Side chains at the interface of a nanobody and a Cylindrospermum antitoxin

The target, an addiction module antitoxin from Cylindrospermum or possibly one domain of it: MKLVWSPTSKRHLVAIKEYLVDRNPKTAESVILAIQSSAKALKKTPFIGRPGRVEGTRELVIQKTSFIVVYSVTERVEILAVIHSSRMWPDSFST

The starting nanobody: QVQLQESGGGLVQPGGSLRLSCTASESLEDILLMGWYRQISGKERELVARILGPQGSTDYSDSVKGRFTITRDNTKNTVYLQMNSLKRGDTAVYYCNAVLVSMGQYGAIWGQGTQVTVSS

In silico complex, binder last:
Amino acid sequence: MKLVWSPTSKRHLVAIKEYLVDRNPKTAESVILAIQSSAKALKKTPFIGRPGRVEGTRELVIQKTSFIVVYSVTERVEILAVIHSSRMWPDSFST
Amino acid sequence: QVQLQESGGGLVQPGGSLRLSCTASESLEDILLMGWYRQISGKERELVARILGPQGSTDYSDSVKGRFTITRDNTKNTVYLQMNSLKRGDTAVYYCNAVLVSMGQYGAIWGQGTQVTVSS
């Protein structure tokens, strides 16, 4: 099954990387790799995530991080957003 | 705050066609997905069709596949539902829906609904 990252989800990854690089560069790389690697697994197992808080979405909790991949499954897997499990994550995701 | 305005509902004969429109008050680039749900009288709201972001992946309920087509026009901030070969069972209130991210969370917003009645 094809996997596509939405423009919004790509902006989220950039923002996460920039935030973490400024605070802990070593952690930034490992977190970004974990998100990307876990999302790639959805190509073969698209339903391993839980149903999302909104109908039509699913959530993949990224192990050993505080991030959640929000995605949908249609003819392809589309990564819609990457959010932080805490509401205290930086506002940079809003744009 | 994003607001949704539906139009295009009405009365149509079986076998006929209608085109629903849903216009968002802000750019569609910040909307993760948009779509249409319907509520048949006495039943729970059900998915009809949805379209994701600029890439335009689509999803249809089995009951409308091959008859309905969802499309997106980013220049008008509008999503359309072309409904062909309408049946009496398609009679429902149709609601536009959008999913967006705000303040690190994501959620849905809904239009007020538009009535589609298929009757001879």

The site spans a target helix bearing T8, R11 and H12, strands bearing E59, V70, E78, L80 and I83, and the loop around R53 and V54. At the start, the nanobody's CDR1 meets the helix, CDR2 lies near target E78, and CDR3 reaches the loop and adjoining strands. Both chains are numbered sequentially, without an antibody numbering scheme, and all replacements are in the nanobody. Nothing here is measured: the structures are predicted, and each effect on binding is a judgment computed from the modelled interface.

The first candidate carries D30E and L32I in CDR1 and P54L in CDR2. D30 forms a salt bridge with the target's R11, L32 rests against its T8 and L80, and P54 against its P7. Predicted binding is essentially unchanged, and the starting design remains the running best. The new side chains keep these partners, with E30 also reaching target T8, probably because charge and nonpolar character are conserved.

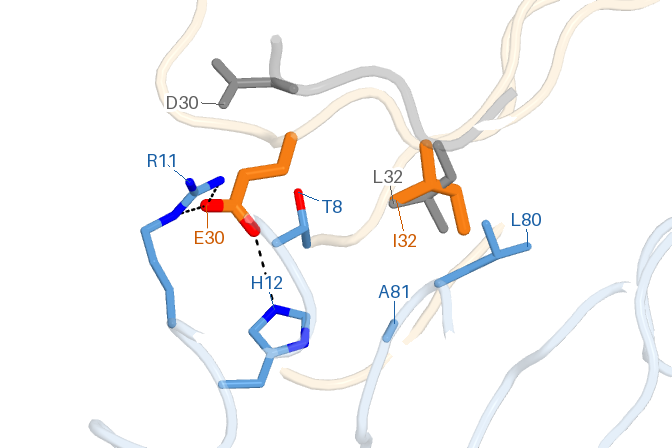
L32I and D30E near target T8, R11 and L80, with old side chains gray, new ones orange and target residues blue. In every panel, a dashed line is a polar contact in that particular model; a bond that most other predictions lack is treated as absent in the text.

The next combines R50K, G104N and Y106E. R50 grazes the target's E55 and G56, and G104 its I83 and H84. Y106, in CDR3, lies against target R53, V54, T57, E59, V70 and I83, and hydrogen bonds to E59 and the R53 backbone. The modelled interface deteriorates sharply, leaving no reliable pose. A carboxylate beside target E59 is a plausible cause, though the three changes cannot be separated.

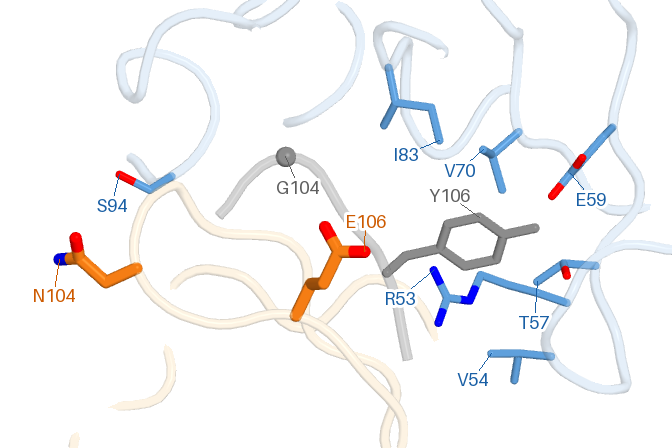
Y106E and G104N laid onto the earlier pose, with target R53, E59 and I83.

D30N removes the charge that pairs with target R11. The calculation is indifferent, and the replacement is not kept. N30 only brushes that arginine, so the salt bridge appears to contribute little.

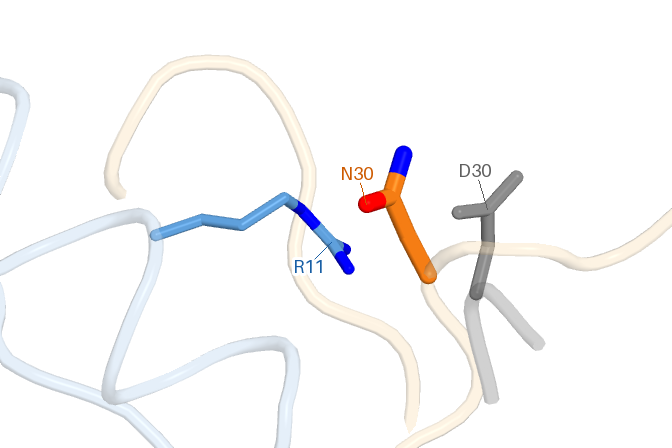
D30N beside target R11.

L32Y, T58R, D59Y and Y106V come together. L32 contacts the target's T8 and L80, T58 skims its T74 and E75, D59 rests on its T74, and Y106 occupies the patch around its V70. Predicted binding is weaker, and the placement is uncertain. Valine has neither the reach nor the hydroxyl of tyrosine, but the other replacements may share responsibility.

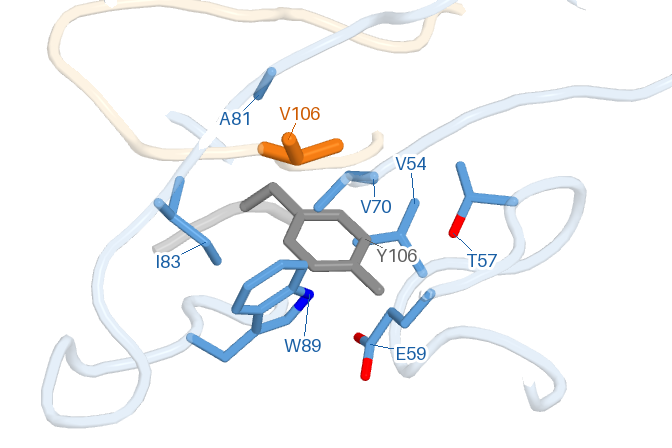
Y106V among target V54, E59, V70 and I83.

Y106R alone exchanges the ring bonded to target R53 and E59 for a long cation. It is strongly disfavored by the calculation, which settles on no dependable pose. Arginine could in principle pair with target E59, but it probably suits the nonpolar V54, V70 and I83 poorly.

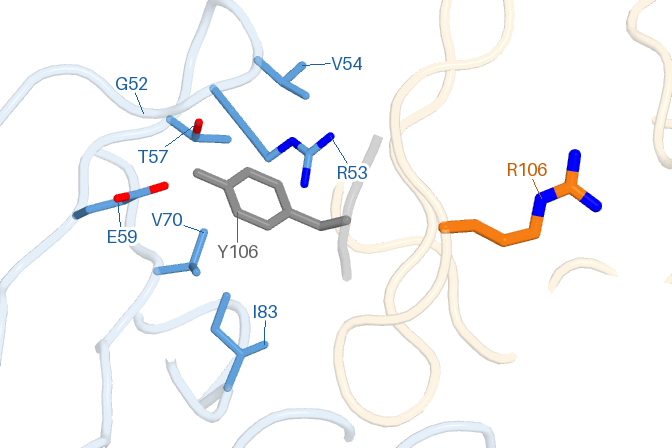
Y106R laid onto the earlier pose, with target R53, V54, E59 and V70.

M103G removes a CDR3 side chain that only grazes target S94. The modelled interface improves, and this becomes the running best. G103 has no persistent partner, and nanobody L52 loses contact with target L80, so contacts do not explain the gain. Greater freedom for the loop backbone is one possibility.

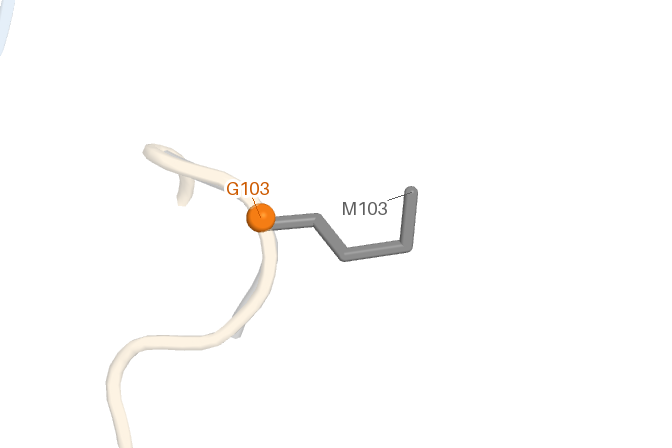
M103G, with no target residue close enough to be drawn.

On this new background come D30A, S57L and D59V. D30 pairs with the target's R11, S57 hydrogen bonds to its E78, and D59 lightly touches its T74. The set is computed to be unfavorable. The pose shifts, A30 has no steady partner, and V59 rests on target T74 while L57 only grazes it. Since D30N is tolerated, the lost serine bond may matter more than the lost salt bridge.

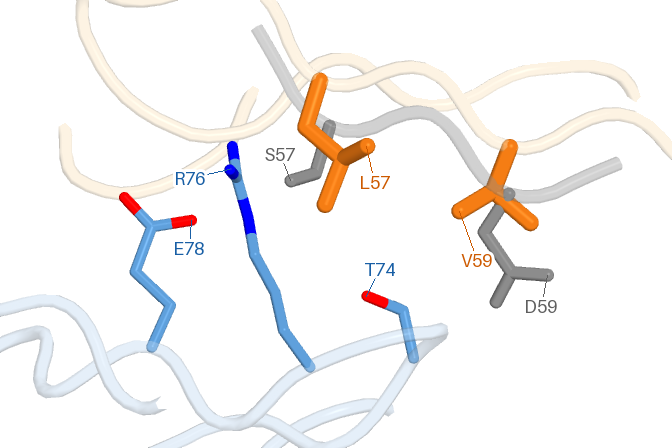
S57L and D59V near target T74, R76 and E78.

Another candidate has G53P, S57I and G104L. G53 lies at the edge of the target's E78, S57 bonds to that glutamate, and G104 skims its I83 and H84. Predicted binding weakens, with no trustworthy pose. Proline restricts the backbone and isoleucine cannot supply serine's bond, and either could unsettle CDR2.

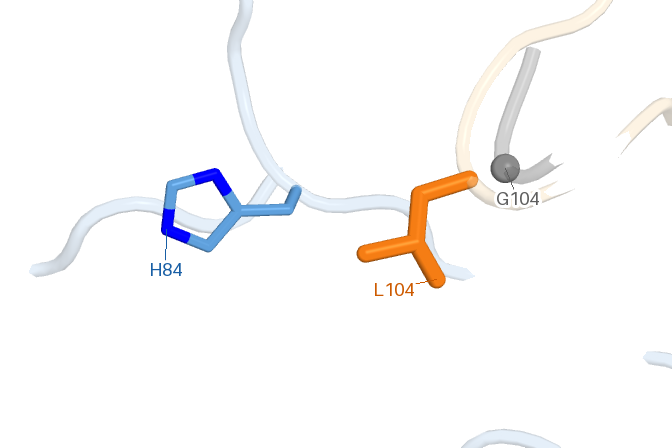
G104L beside target H84.

L32F, V101I and G104N enlarge three residues. L32 sits against the target's T8, L80 and A81, V101 against its H12, and G104 just meets its I83 and H84. The modelled interface deteriorates greatly and no clear pose emerges. Crowding is conceivable, but cannot be assigned to one position.

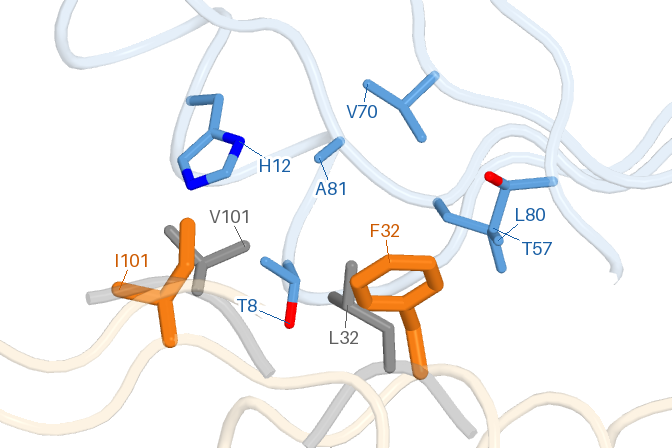
L32F and V101I laid onto the earlier pose, with target T8, H12 and L80.

Y106F keeps the ring that lies on target V54, V70 and I83 and removes only its hydroxyl. Predicted binding is much weaker, and the pose is no longer secure. The hydrogen bonds to target E59 and the R53 backbone thus seem important to this arrangement of CDR3.

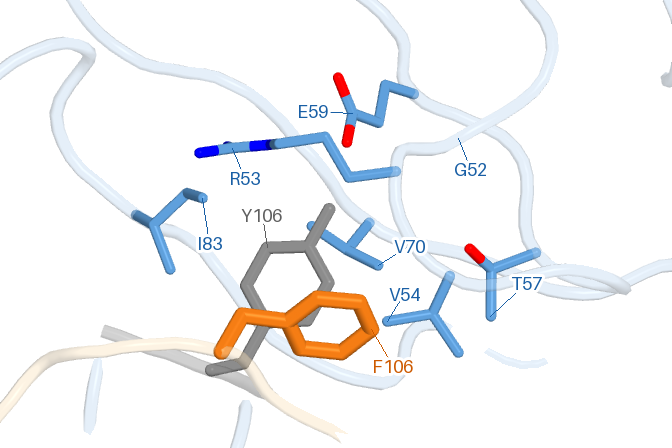
Y106F among target R53, E59, V70 and I83.

G104F places a ring where glycine makes glancing contact with target I83 and H84. The calculation disfavors it. Yet F104 packs against the target's H12, I16 and I83, while nanobody L100 gains target F93 and Q105 gains target M88 and W89. These added contacts do not account for the loss; the loop may accommodate the ring only at a cost.

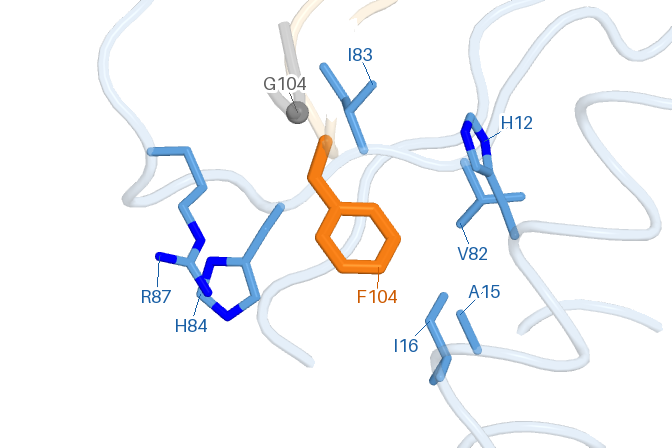
G104F near target H12, I16, I83 and H84.

Y106M offers a flexible nonpolar chain in place of the tyrosine bonded to target R53 and E59. It is computed to be highly unfavorable, with no convincing pose. Hydrophobicity alone apparently cannot substitute for tyrosine in this loop.

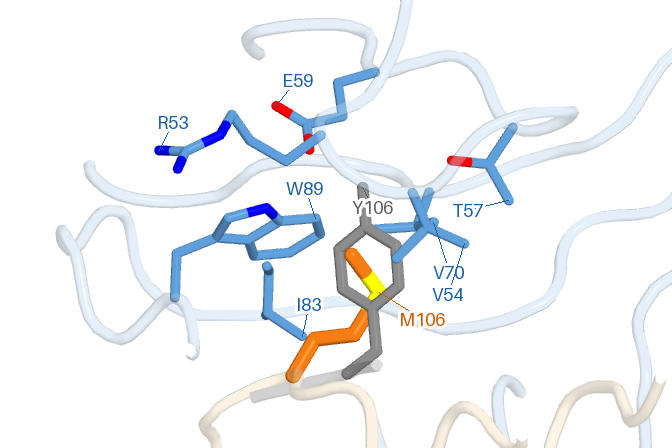
Y106M among target V54, E59, V70 and I83.

Y106R returns, now alongside G103, again displacing the ring from the patch around target V70. Predicted binding is again far weaker and the pose unresolved. The glycine evidently does not make arginine acceptable here.

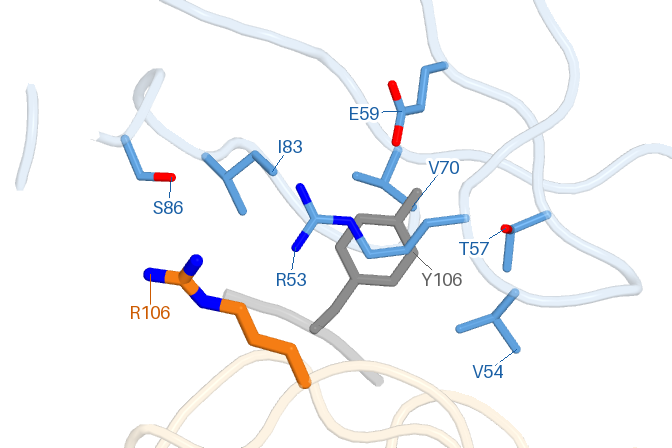
Y106R laid onto the earlier pose, with target R53, E59, V70 and I83.

G104F, Y106F, G107V and A108H change CDR3 together. G104 skims the target's I83 and H84, Y106 bonds to its R53 and E59, G107 grazes its V54, and A108 rests on that valine. The modelled interface improves greatly, and all four replacements pass into the running best.

The pose shifts. F104 now nestles among the target's H12, A15, I16, I83, H84, W89 and F93, and its backbone hydrogen bonds to that of H84. F106 lies on target R53, V54, V70 and I83 without tyrosine's bonds, while V107 and H108 have no steady partners. Nanobody L52 gains target G56 and T57, P54 moves from target P7 to E78, L32 leaves target T8, and S57 loses its bond to target E78. Each phenylalanine is disfavored alone, so the gain belongs to the combination. Possibly the changes reshape the loop so that both rings can be buried, making the hydroxyl dispensable.

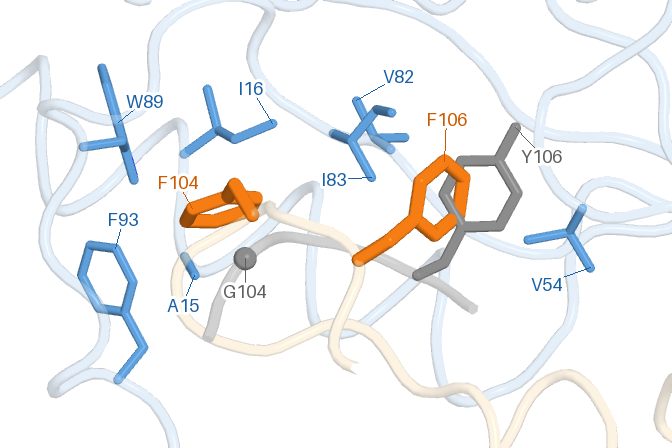
Y106F and G104F with target A15, I16, V54, I83, W89 and F93.

L32I, G53A and L100A follow. L32 contacts the target's L80, G53 barely reaches it, and L100 has no regular partner. Predicted binding is weaker. I32 adds target V54, A53 and A100 change little in their contacts, and nanobody L52 loses target T57. The cause is unclear, though altered loop shape could contribute.

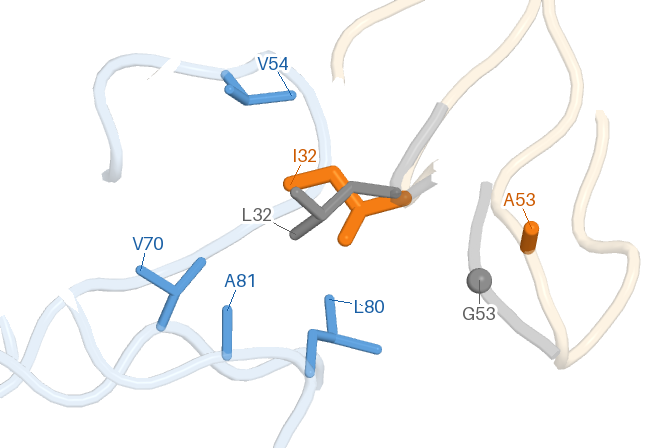
L32I and G53A near target V54, V70 and L80.

L32I appears again with L33S and S102E. L32 rests on the target's L80 and L33 on its V54, while S102 makes no lasting contact. This combination is favored by the calculation and becomes the running best. I32 and S33 now only brush those partners, and E102 has none. However, nanobody R50 gains a hydrogen bond to the backbone of target E55, and Q55 settles against target E78. A looser CDR1 may let CDR2 sit closer, though no single replacement can be credited.

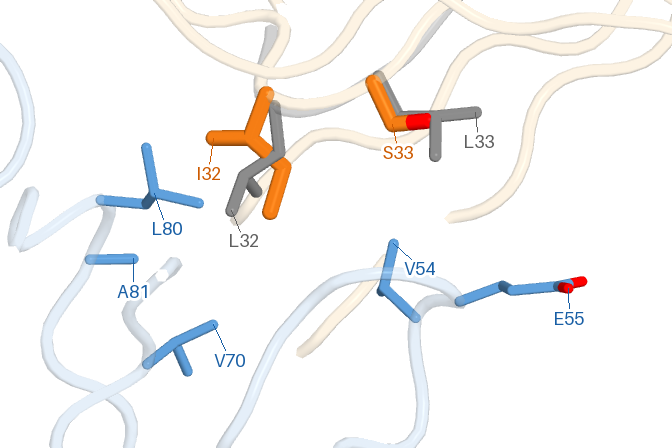
L32I and L33S near target V54, E55 and L80.

The next candidate carries L28I, P54E and Q55N. L28 has no steady partner, P54 lies on the target's S6, and Q55 on its E78. The modelled interface deteriorates. I28 stays out of contact, E54 touches target S6 and P7 and makes a backbone hydrogen bond with E78, and N55 only grazes target R76 and E78. The shorter amide, or an added negative charge near that glutamate, may outweigh the new bond.

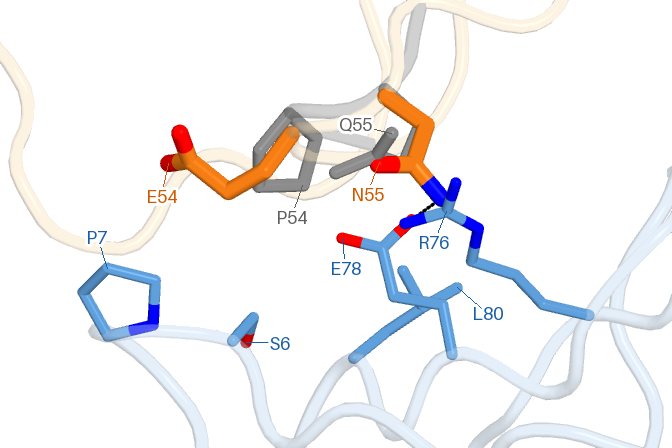
P54E and Q55N near target S6, P7, R76 and E78.

R50L, P54N and Q105Y replace an arginine bonded to the target's E55 backbone, a proline on its S6, and a glutamine that bonds to its H84 and S86 backbone and rests on R87. Predicted binding is much weaker. L50 still touches target E55 but has no hydrogen bond, and N54 meets target P7 and forms a backbone bond with E78. Y105 bonds to the backbone of target S86 and W89, giving up H84. The original polar contacts probably fit better than their substitutes.

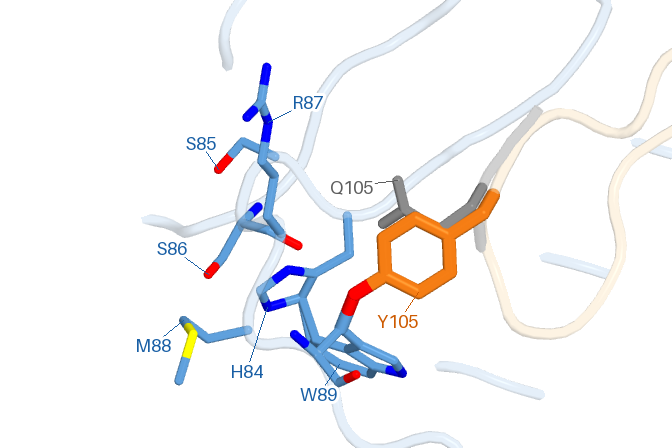
Q105Y beside target H84, S86, R87 and W89.

V101I, F104V and Q105H alter the middle of CDR3. V101 contacts the target's H12 and I83, F104 fills the space between its helix and W89, and Q105 bonds to its H84 and S86 backbone. The candidate is heavily disfavored by the calculation and has no reliable pose. Valine is probably too small for the ring's place, although the neighboring changes may also contribute.

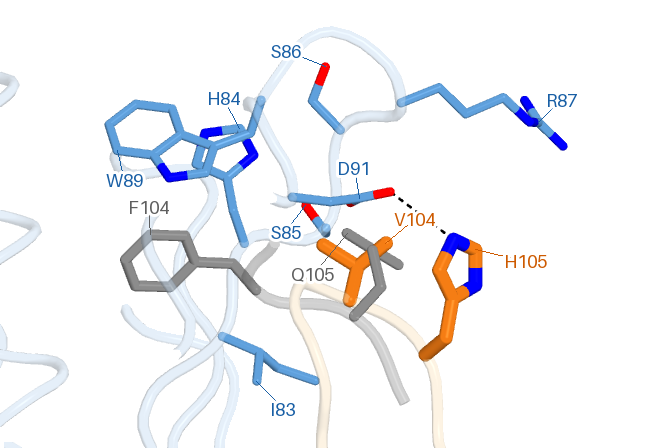
F104V and Q105H near target I83, H84, S86 and W89.

The best design overall carries L32I, L33S, S102E, M103G, G104F, Y106F, G107V and A108H. Its interface is modelled with confidence, and its predicted binding is much stronger than at the start.

Its sequence: QVQLQESGGGLVQPGGSLRLSCTASESLEDIISMGWYRQISGKERELVARILGPQGSTDYSDSVKGRFTITRDNTKNTVYLQMNSLKRGDTAVYYCNAVLVEGFQFVHIWGQGTQVTVSS

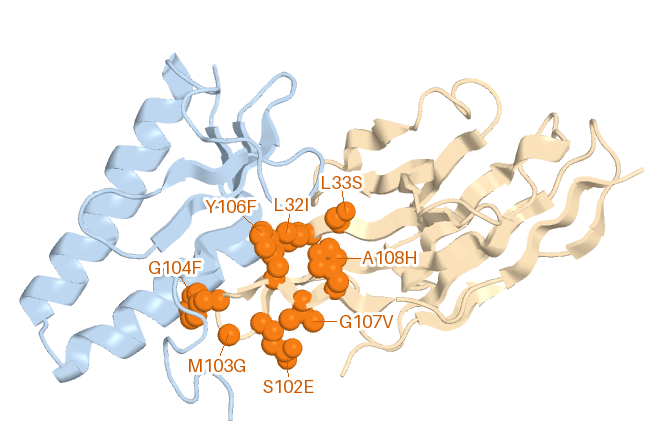
The final complex, with the target pale blue, the nanobody pale orange and side chains that differ from the start as orange spheres.

For this target, the predictions favor an interface carried by two aromatic rings in CDR3. F104 fills the space lined by the target's H12, A15, I16, I83, W89 and P90, and F106 covers its R53, V54, V70 and I83. The pair is favored together with V107 and H108, on a loop that has glycine at 103. In the earlier loop, position 106 needs tyrosine, and charged or nonaromatic residues there are disfavored in every candidate that has them.

Around this core, the favored design has small nonpolar valines at 99 and 101 against target V54, H12 and I83, and leucine at 52 against target G56, T57 and L80. It also keeps polar side chains that bond to the target's backbone, Q105 to H84 and S86 and R50 to E55, although their separate contributions are untested. The charge at nanobody position 30 appears optional in the starting pose. The predictions argue against introducing either phenylalanine alone, against combinations that shrink F104 or replace R50 and Q105, and against assuming that more contacts make a better interface.